# Varying a nanobody against a Nocardia TrmB family regulator

The target is a TrmB family transcriptional regulator from Nocardia: MAFAEPEAKVLGALSTLDPSQALTARQLCRAIRLPENSIHRVLLRFSRTGLAMSTLQGPARWRCTDCGRLAITRPVYSDYVRTRP

The starting nanobody, numbered sequentially along its chain, is: DVQLVESGGGLVQPGGSLRLSCAASGRSVSSYDMGWFRQAPGKAREFVVAINSDDILVDAVSLEGRFTISRDNAKNTVYLQINSLRPEDTAVYYCASSERSVEIPRMRRSDVDYWGQGTLVTVSS

The two are predicted to dock like this:
């Protein structure tokens, strides 16, 4: 299964967080410079397929699941999970 | 020489709010990842929230969005707004800074280069 570039960017960004951390879709949009409506569509698809999840309390904040982290660790996606120095 | 000085801690009642301040010197708060951690008695110091130079924020899921970081570049100060305070929020709160600059400021404890001395927040039970 291959991710489209927007999907790889979103999941890659989420995968750099520690499991206890999250950020909003708006923050994610600003960080990876994609249109907010595109970010929301990708996040909803990942929620449906178990690759990402949002918090239930407070403002919705998003994080990568264990399944999502495993999916993005394939070598073809290595550029999407690197943290700039 | 970088120094971080926290203030604003005190005794508050459950359900209340409090704003902590972290005055920085030696470096600009606008150029580095800044964050807040806390340490309850007998527990490890834990991440609360961080902000990077582009104002991207990351917070701890378990805190349910009750904690918000902001900064005032003119005063070279960062703030922690704490809402809906609970007894389990009782802890010493530490300002933190990292010389790393990253797109998403996850700021693990090991990434912190500078710590403040801490300010105590006590929530009555």
């Amino acid at each position: 299964m291959a991710f489209a570039e927007p999907e790889a960017k979103v999941l890659g960004a989420l995968s750099t967080l520690d499991p206890s951390q999250a950020l909003t879709a708006r923050q994610l949009c600003r960080a990876i410079r994609l249109p907010e409506n595109s970010i929301h569509r990708v996040l909803l698809r990942f929620s449906r397929t178990g690759l990402a999840m949002s918090t239930l309390q407070g403002p919705a904040r998003w994080r990568c699941t264990d399944c999502g982290r495993l999916a993005i660790t394939r070598p073809v996606y290595s550029d999407y999970v690197r943290t700039r120095p | 020489d970088v120094q971080l000085v926290e203030s604003g801690g005190g005794l508050v009642q459950p359900g209340g709010s409090l704003r902590l301040s972290c005055a920085a010197s030696g470096r600009s708060v606008s150029s580095y990842d800044m964050g807040w951690f806390r340490q309850a008695p007998g527990k490890a110091r834990e991440f609360v929230v961080a902000i990077n130079s582009d104002d991207i924020l990351v917070d701890a899921v378990s805190l349910e969005g009750r904690f918000t970081i902001s900064r005032d570049n003119a005063k070279n100060t960062v703030y922690l707004q704490i809402n809906s305070l609970r007894p389990e929020d009782t802890a010493v709160y530490y300002c933190a800074s990292s010389e790393r600059s990253v797109e998403i400021p996850r700021m693990r404890r090991s990434d912190v280069d500078y710590w403040g001395q801490g300010t105590l927040v006590t929530v009555s039970s």

Structures and binding changes are all computed, reflecting how a model rates each variant's interface, and none is measured.

## 1. Leu57Gly and Asp59Ile

We begin in CDR2 with Leu57Gly and Asp59Ile, and predicted affinity decreases sharply. In the starting design, Leu57 rests against the target's Gln27, while Asp59 forms a salt bridge with the target's Arg61 and a backbone hydrogen bond with its Ala22. Glycine removes a side chain and isoleucine removes a charge. Either could matter, but the variant cannot be placed reliably on the target.

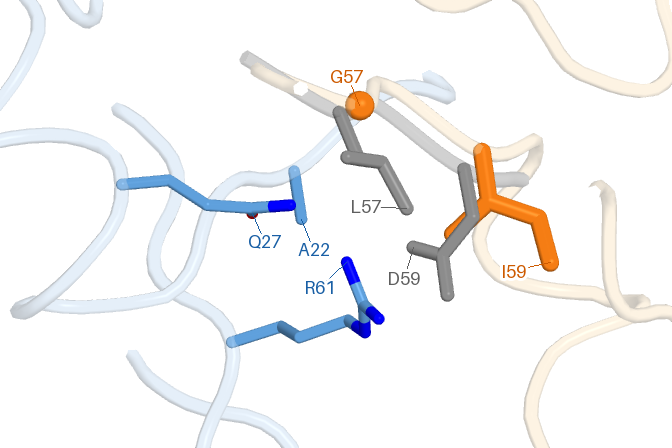
Asp59Ile and Leu57Gly near Ala22, Gln27 and Arg61, with old side chains gray, new ones orange and target residues blue. The close-ups each come from a single predicted structure, whose polar contacts are dashed; the text goes by what most predictions agree on, which may be fewer bonds.

## 2. Leu57Met

Leu57Met alone leaves predicted affinity about level. Methionine keeps the backbone hydrogen bond to the target's Gln27 but not the side-chain packing, and framework Val61 loses touch with the target's Thr55. Neither contact seems decisive, and the starting design remains the incumbent.

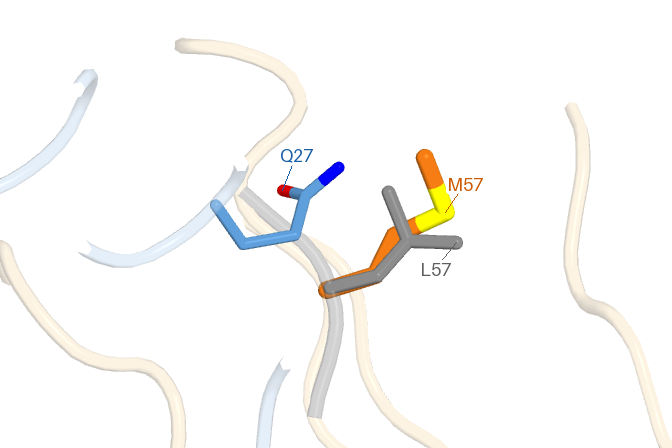
Leu57Met beside the target's Gln27.

## 3. Arg100Ile and Glu103Arg

Moving to CDR3, Arg100Ile with Glu103Arg gives a predicted gain and becomes the incumbent. Position 100 has no lasting target contact either way. Glu103 only grazes the target, whereas Arg103 lies against its Ala31 and hydrogen-bonds to the backbone of its Arg82 and Thr83. Arginine's reach and hydrogen-bond donors are the likely explanation, though the substitutions are not tested separately.

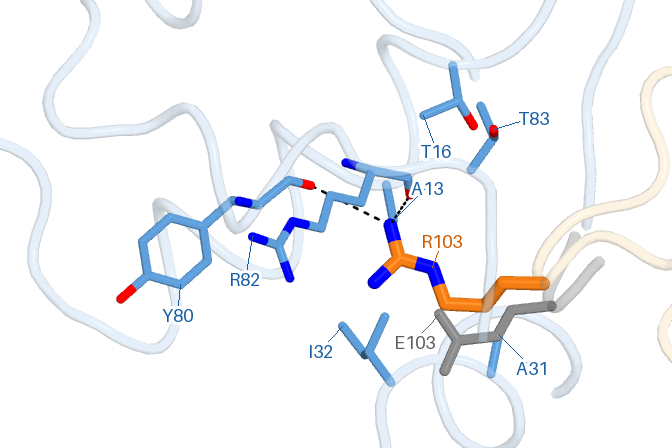
Glu103Arg among target residues including Ala31, Arg82 and Thr83.

## 4. Leu57Met

On this new background, Leu57Met ranks about even with the incumbent and is not kept. This time methionine preserves both the hydrogen bond and the packing with the target's Gln27. The two similarly sized hydrophobic residues look interchangeable here.

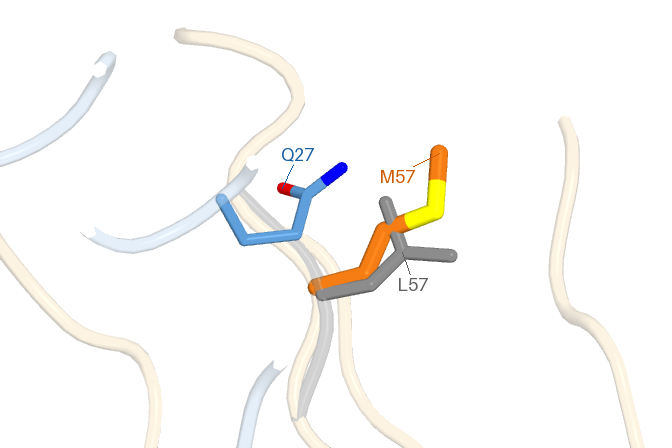
Leu57Met next to the target's Gln27.

## 5. Asp59Ser, Ser101Thr, Arg103Lys and Arg108Asn

Asp59Ser, Ser101Thr, Arg103Lys and Arg108Asn together score far below the incumbent. Ser59 still hydrogen-bonds to the target's Ala22 and Arg61, but cannot form a salt bridge. Lys103 keeps the positive charge yet loses arginine's hydrogen bonds to the target backbone. Asn108 gives up a salt bridge with the target's Asp18, and Thr101 loses a faint contact with its Pro85. With so much changing, we cannot single out a cause.

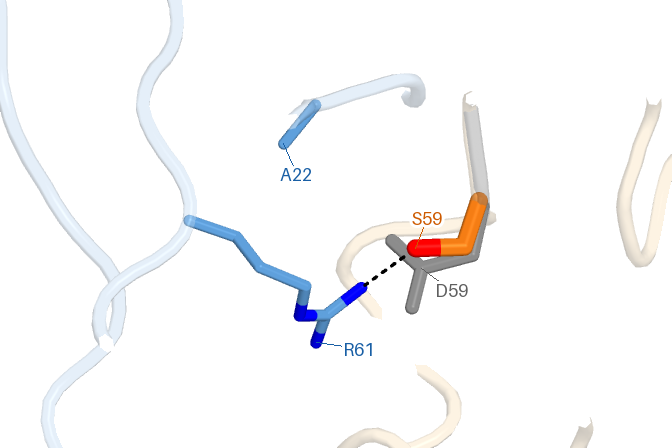
Asp59Ser with the target's Ala22 and Arg61.

## 6. Ile56Tyr and Arg103Leu

Pairing Ile56Tyr with Arg103Leu brings a large predicted loss. The incumbent's Ile56 sits against the target's helical Arg30 and Ala31, where an aromatic ring may be too bulky, and leucine at 103 has no side-chain hydrogen-bond donors. These are inferences, since the model finds no dependable binding arrangement.

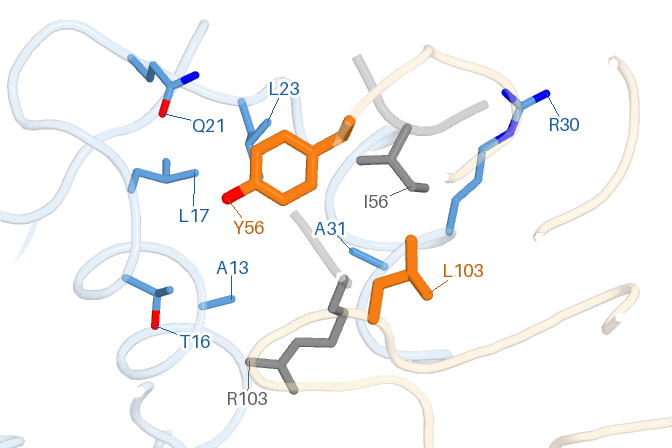
Arg103Leu and Ile56Tyr with target residues including Leu17, Arg30 and Ala31.

## 7. Ile104Leu

With Ile104Leu, predicted affinity increases, and we carry the substitution forward. Both side chains occupy a hydrophobic patch made by the target's Ala13, Leu17 and Leu23, and leucine actually drops a contact with its Ala31. The contacts alone do not explain the gain, but branching farther from the backbone may fit the patch better.

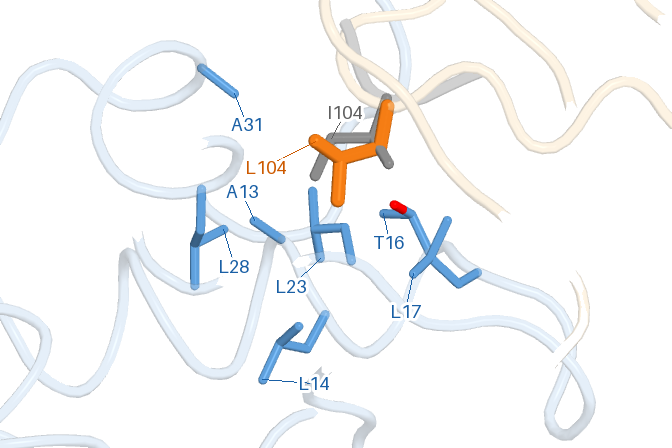
Ile104Leu among target residues including Ala13, Leu17, Leu23 and Ala31.

## 8. Ser31Thr, Leu57Met, Glu99Asp and Val102Glu

The variant combining Ser31Thr, Leu57Met, Glu99Asp and Val102Glu ranks higher, so all four enter the incumbent. Binder positions 31 in CDR1 and 99 in CDR3 make no persistent target contact. Met57 engages the target's Gln27 as leucine does, and Glu102 only brushes the target's Thr83, which valine lies firmly against. Nothing in these contacts accounts for the improvement.

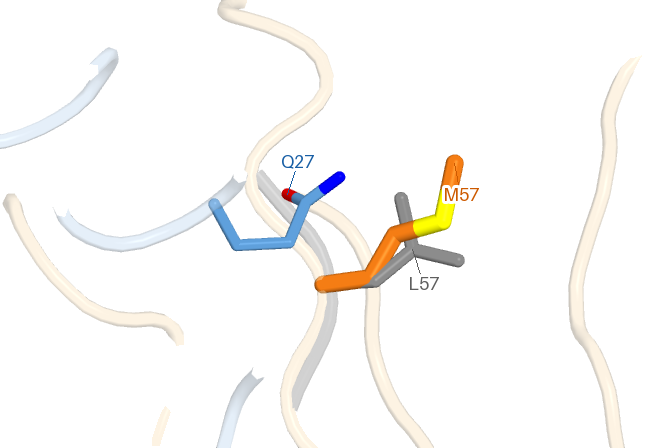
Leu57Met alongside the target's Gln27.

## 9. Ile56Leu and Arg103Asn

Predicted affinity is much lower with Ile56Leu and Arg103Asn. Leu56 keeps isoleucine's contacts with the target's Arg30 and Ala31. Asn103 still hydrogen-bonds to the target's Arg82 and Thr83, but lies along Thr83 to Pro85 and no longer reaches Ala13 or the Tyr80 backbone as arginine does. The binder's Val58 and Val61 also lose some packing. The shorter reach at 103 is a plausible cause, though Leu56 may contribute.

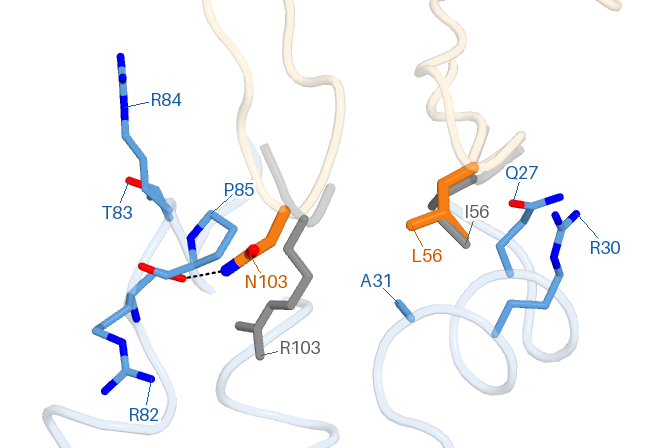
Arg103Asn and Ile56Leu near the target's Arg30, Ala31 and Arg82 to Pro85.

## 10. Met57Ser and Glu102His

Met57Ser plus Glu102His ranks lower than the incumbent. Serine keeps the backbone hydrogen bond to the target's Gln27 but loses the packing, and His102, like glutamate, only skims the target's Thr83. The binder's Arg106 also shifts, trading its contacts with the target's Gln21 and Thr83 for one with Asp18. Either substitution could be responsible.

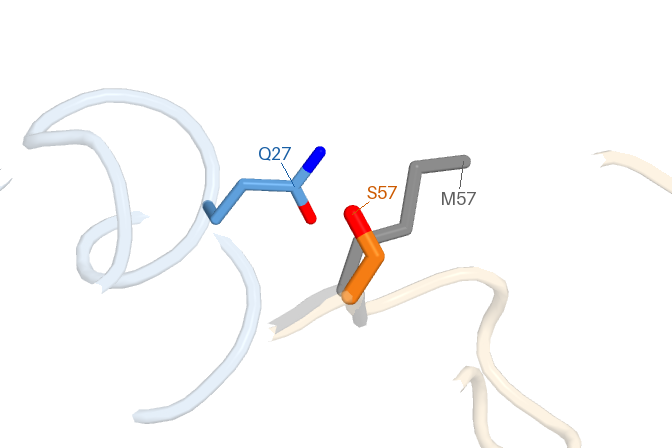
Met57Ser beside the target's Gln27.

## 11. Arg103Asn and Leu104Gln

For Arg103Asn with Leu104Gln, the predicted loss is large, and the complex cannot be modelled with confidence. Asparagine shortens the side chain that reaches the target's Tyr80 backbone, while glutamine puts a polar amide where leucine meets the target's Ala13, Leu17 and Leu23. Two neighbouring anchors are probably weakened at once.

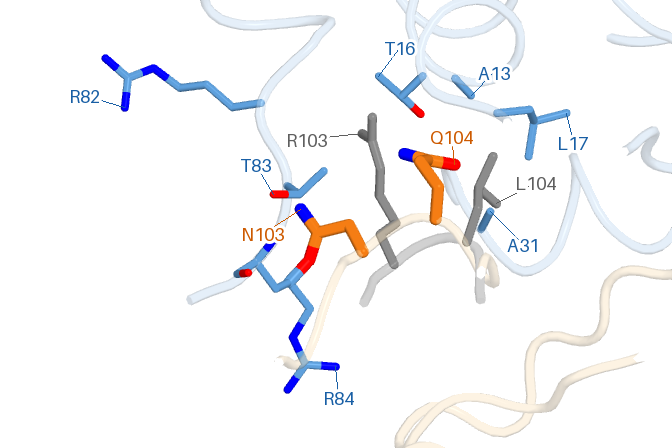
Arg103Asn and Leu104Gln with target residues including Ala13, Leu17, Arg82 and Thr83.

## 12. Asp55Ser and Met107Leu

Asp55Ser and Met107Leu score above the incumbent and take its place. In CDR2, Asp55 has only glancing contact with the target by now, whereas Ser55 hydrogen-bonds through its backbone to the target's Arg30. Position 107 in CDR3 has no regular target contact, but neighbouring Arg108 regains its salt bridge with the target's Asp18. The loops may be settling better, though neither substitution can take sole credit.

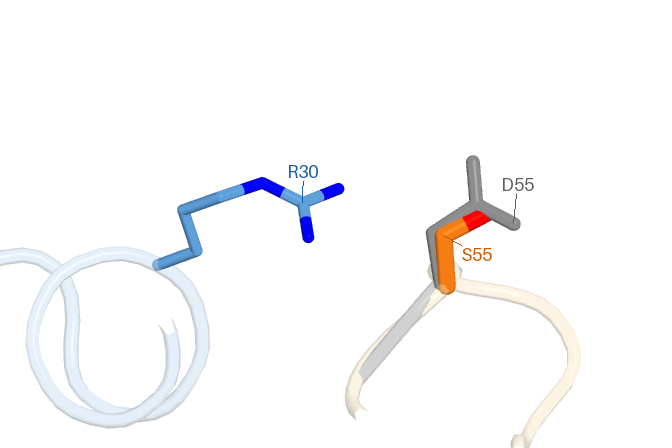
Asp55Ser next to the target's Arg30.

## 13. Val58Trp and Glu102Asp

Next come Val58Trp and Glu102Asp, and predicted affinity decreases steeply. The incumbent's Val58 nestles among the target's Leu17, Gln21 and Leu23, while Glu102 now rests on the target's Thr83. Tryptophan may well overfill valine's space, but without a reliable modelled complex we cannot exclude an effect of the shorter Asp102.

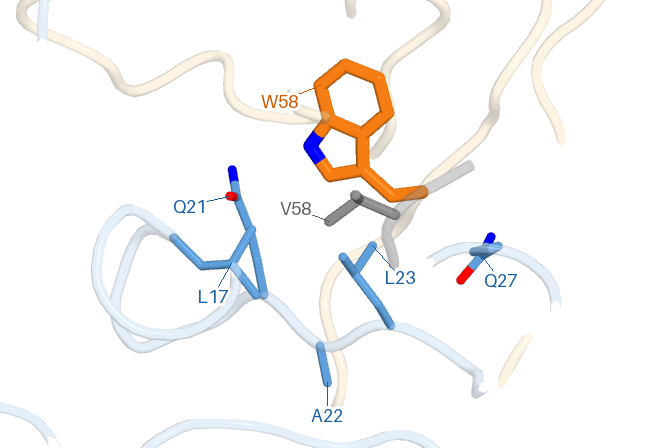
Val58Trp among target residues including Leu17, Gln21 and Leu23.

## 14. Arg108Lys

Arg108Lys produces no clear change in predicted affinity, so the incumbent stays. Lysine loses the salt bridge with the target's Asp18 and settles on no other partner. That bridge therefore appears to contribute little, a reminder that an attractive contact can be dispensable.

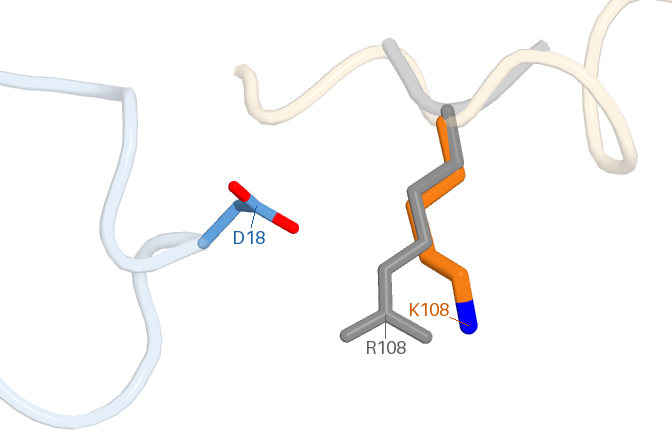
Arg108Lys near the target's Asp18.

## 15. Asp59Arg and Arg103Tyr

With Asp59Arg and Arg103Tyr, the variant ranks far lower, and its placement on the target is uncertain. Arg59 would face the target's Arg61 with a like charge, replacing a salt bridge with probable repulsion. Tyrosine's rigid ring is also unlikely to reproduce arginine's hydrogen bonds to the target's Tyr80 and Arg82.

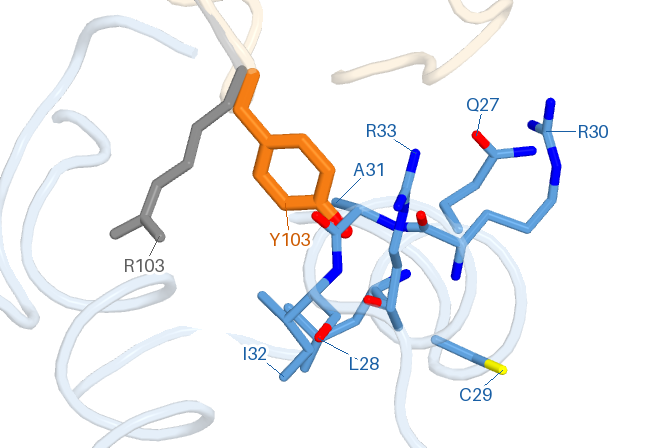
Arg103Tyr, with the variant laid onto the earlier design's pose, near the target's Gln27 to Arg33.

## 16. Ser55Gln and Glu102His

Ser55Gln with Glu102His scores below the incumbent. Gln55 keeps the backbone hydrogen bond to the target's Arg30 and His102 keeps the contact with its Thr83, although the binder's Val58 slips off the target's Gln21. The contacts explain little. Both variants carrying His102 lose ground, which casts suspicion on it without isolating it.

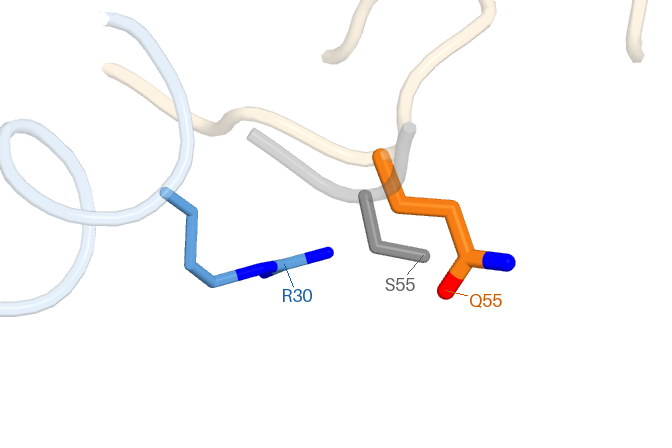
Ser55Gln beside the target's Arg30.

## What this target wants from a binder

The best design is variant 12, which ranks far above the start and has a confidently predicted interface: DVQLVESGGGLVQPGGSLRLSCAASGRSVSTYDMGWFRQAPGKAREFVVAINSDSIMVDAVSLEGRFTISRDNAKNTVYLQINSLRPEDTAVYYCASSDISERLPRLRRSDVDYWGQGTLVTVSS

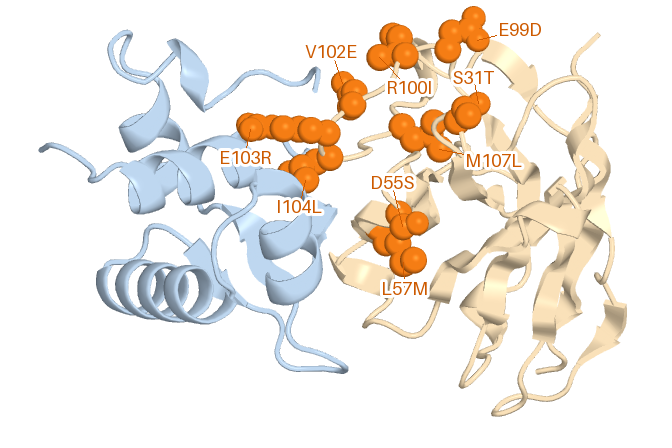
The final complex, with the target pale blue, the binder pale orange and side chains that differ from the start as orange spheres.

In CDR3, the predictions favor arginine at 103, reaching the target's backbone at Tyr80 and Arg82 despite the nearby positive charge. They favor leucine at 104 on the target's Ala13, Leu17 and Leu23, the only gain traced to a single substitution. Arg106 adds contacts with the target's Leu17 and Gln21, while 108 accepts arginine or lysine.

In CDR2, they favor aspartate at 59 opposite the target's Arg61, with compact hydrophobic Ile56 and Val58, either leucine or methionine at 57, and tentatively serine at 55. Backbone hydrogen bonds tie this loop to the target's Ala22, Gln27 and Arg30. Framework Phe47, Val61 and Glu64 complete the interface but are never varied.

The predictions argue against replacing Asp59 or Arg103, and against aromatic bulk at 56 or 58, a polar residue at 104, very small residues at 57 and histidine at 102. Each of these warnings comes from combined substitutions, so the individual costs remain inferred.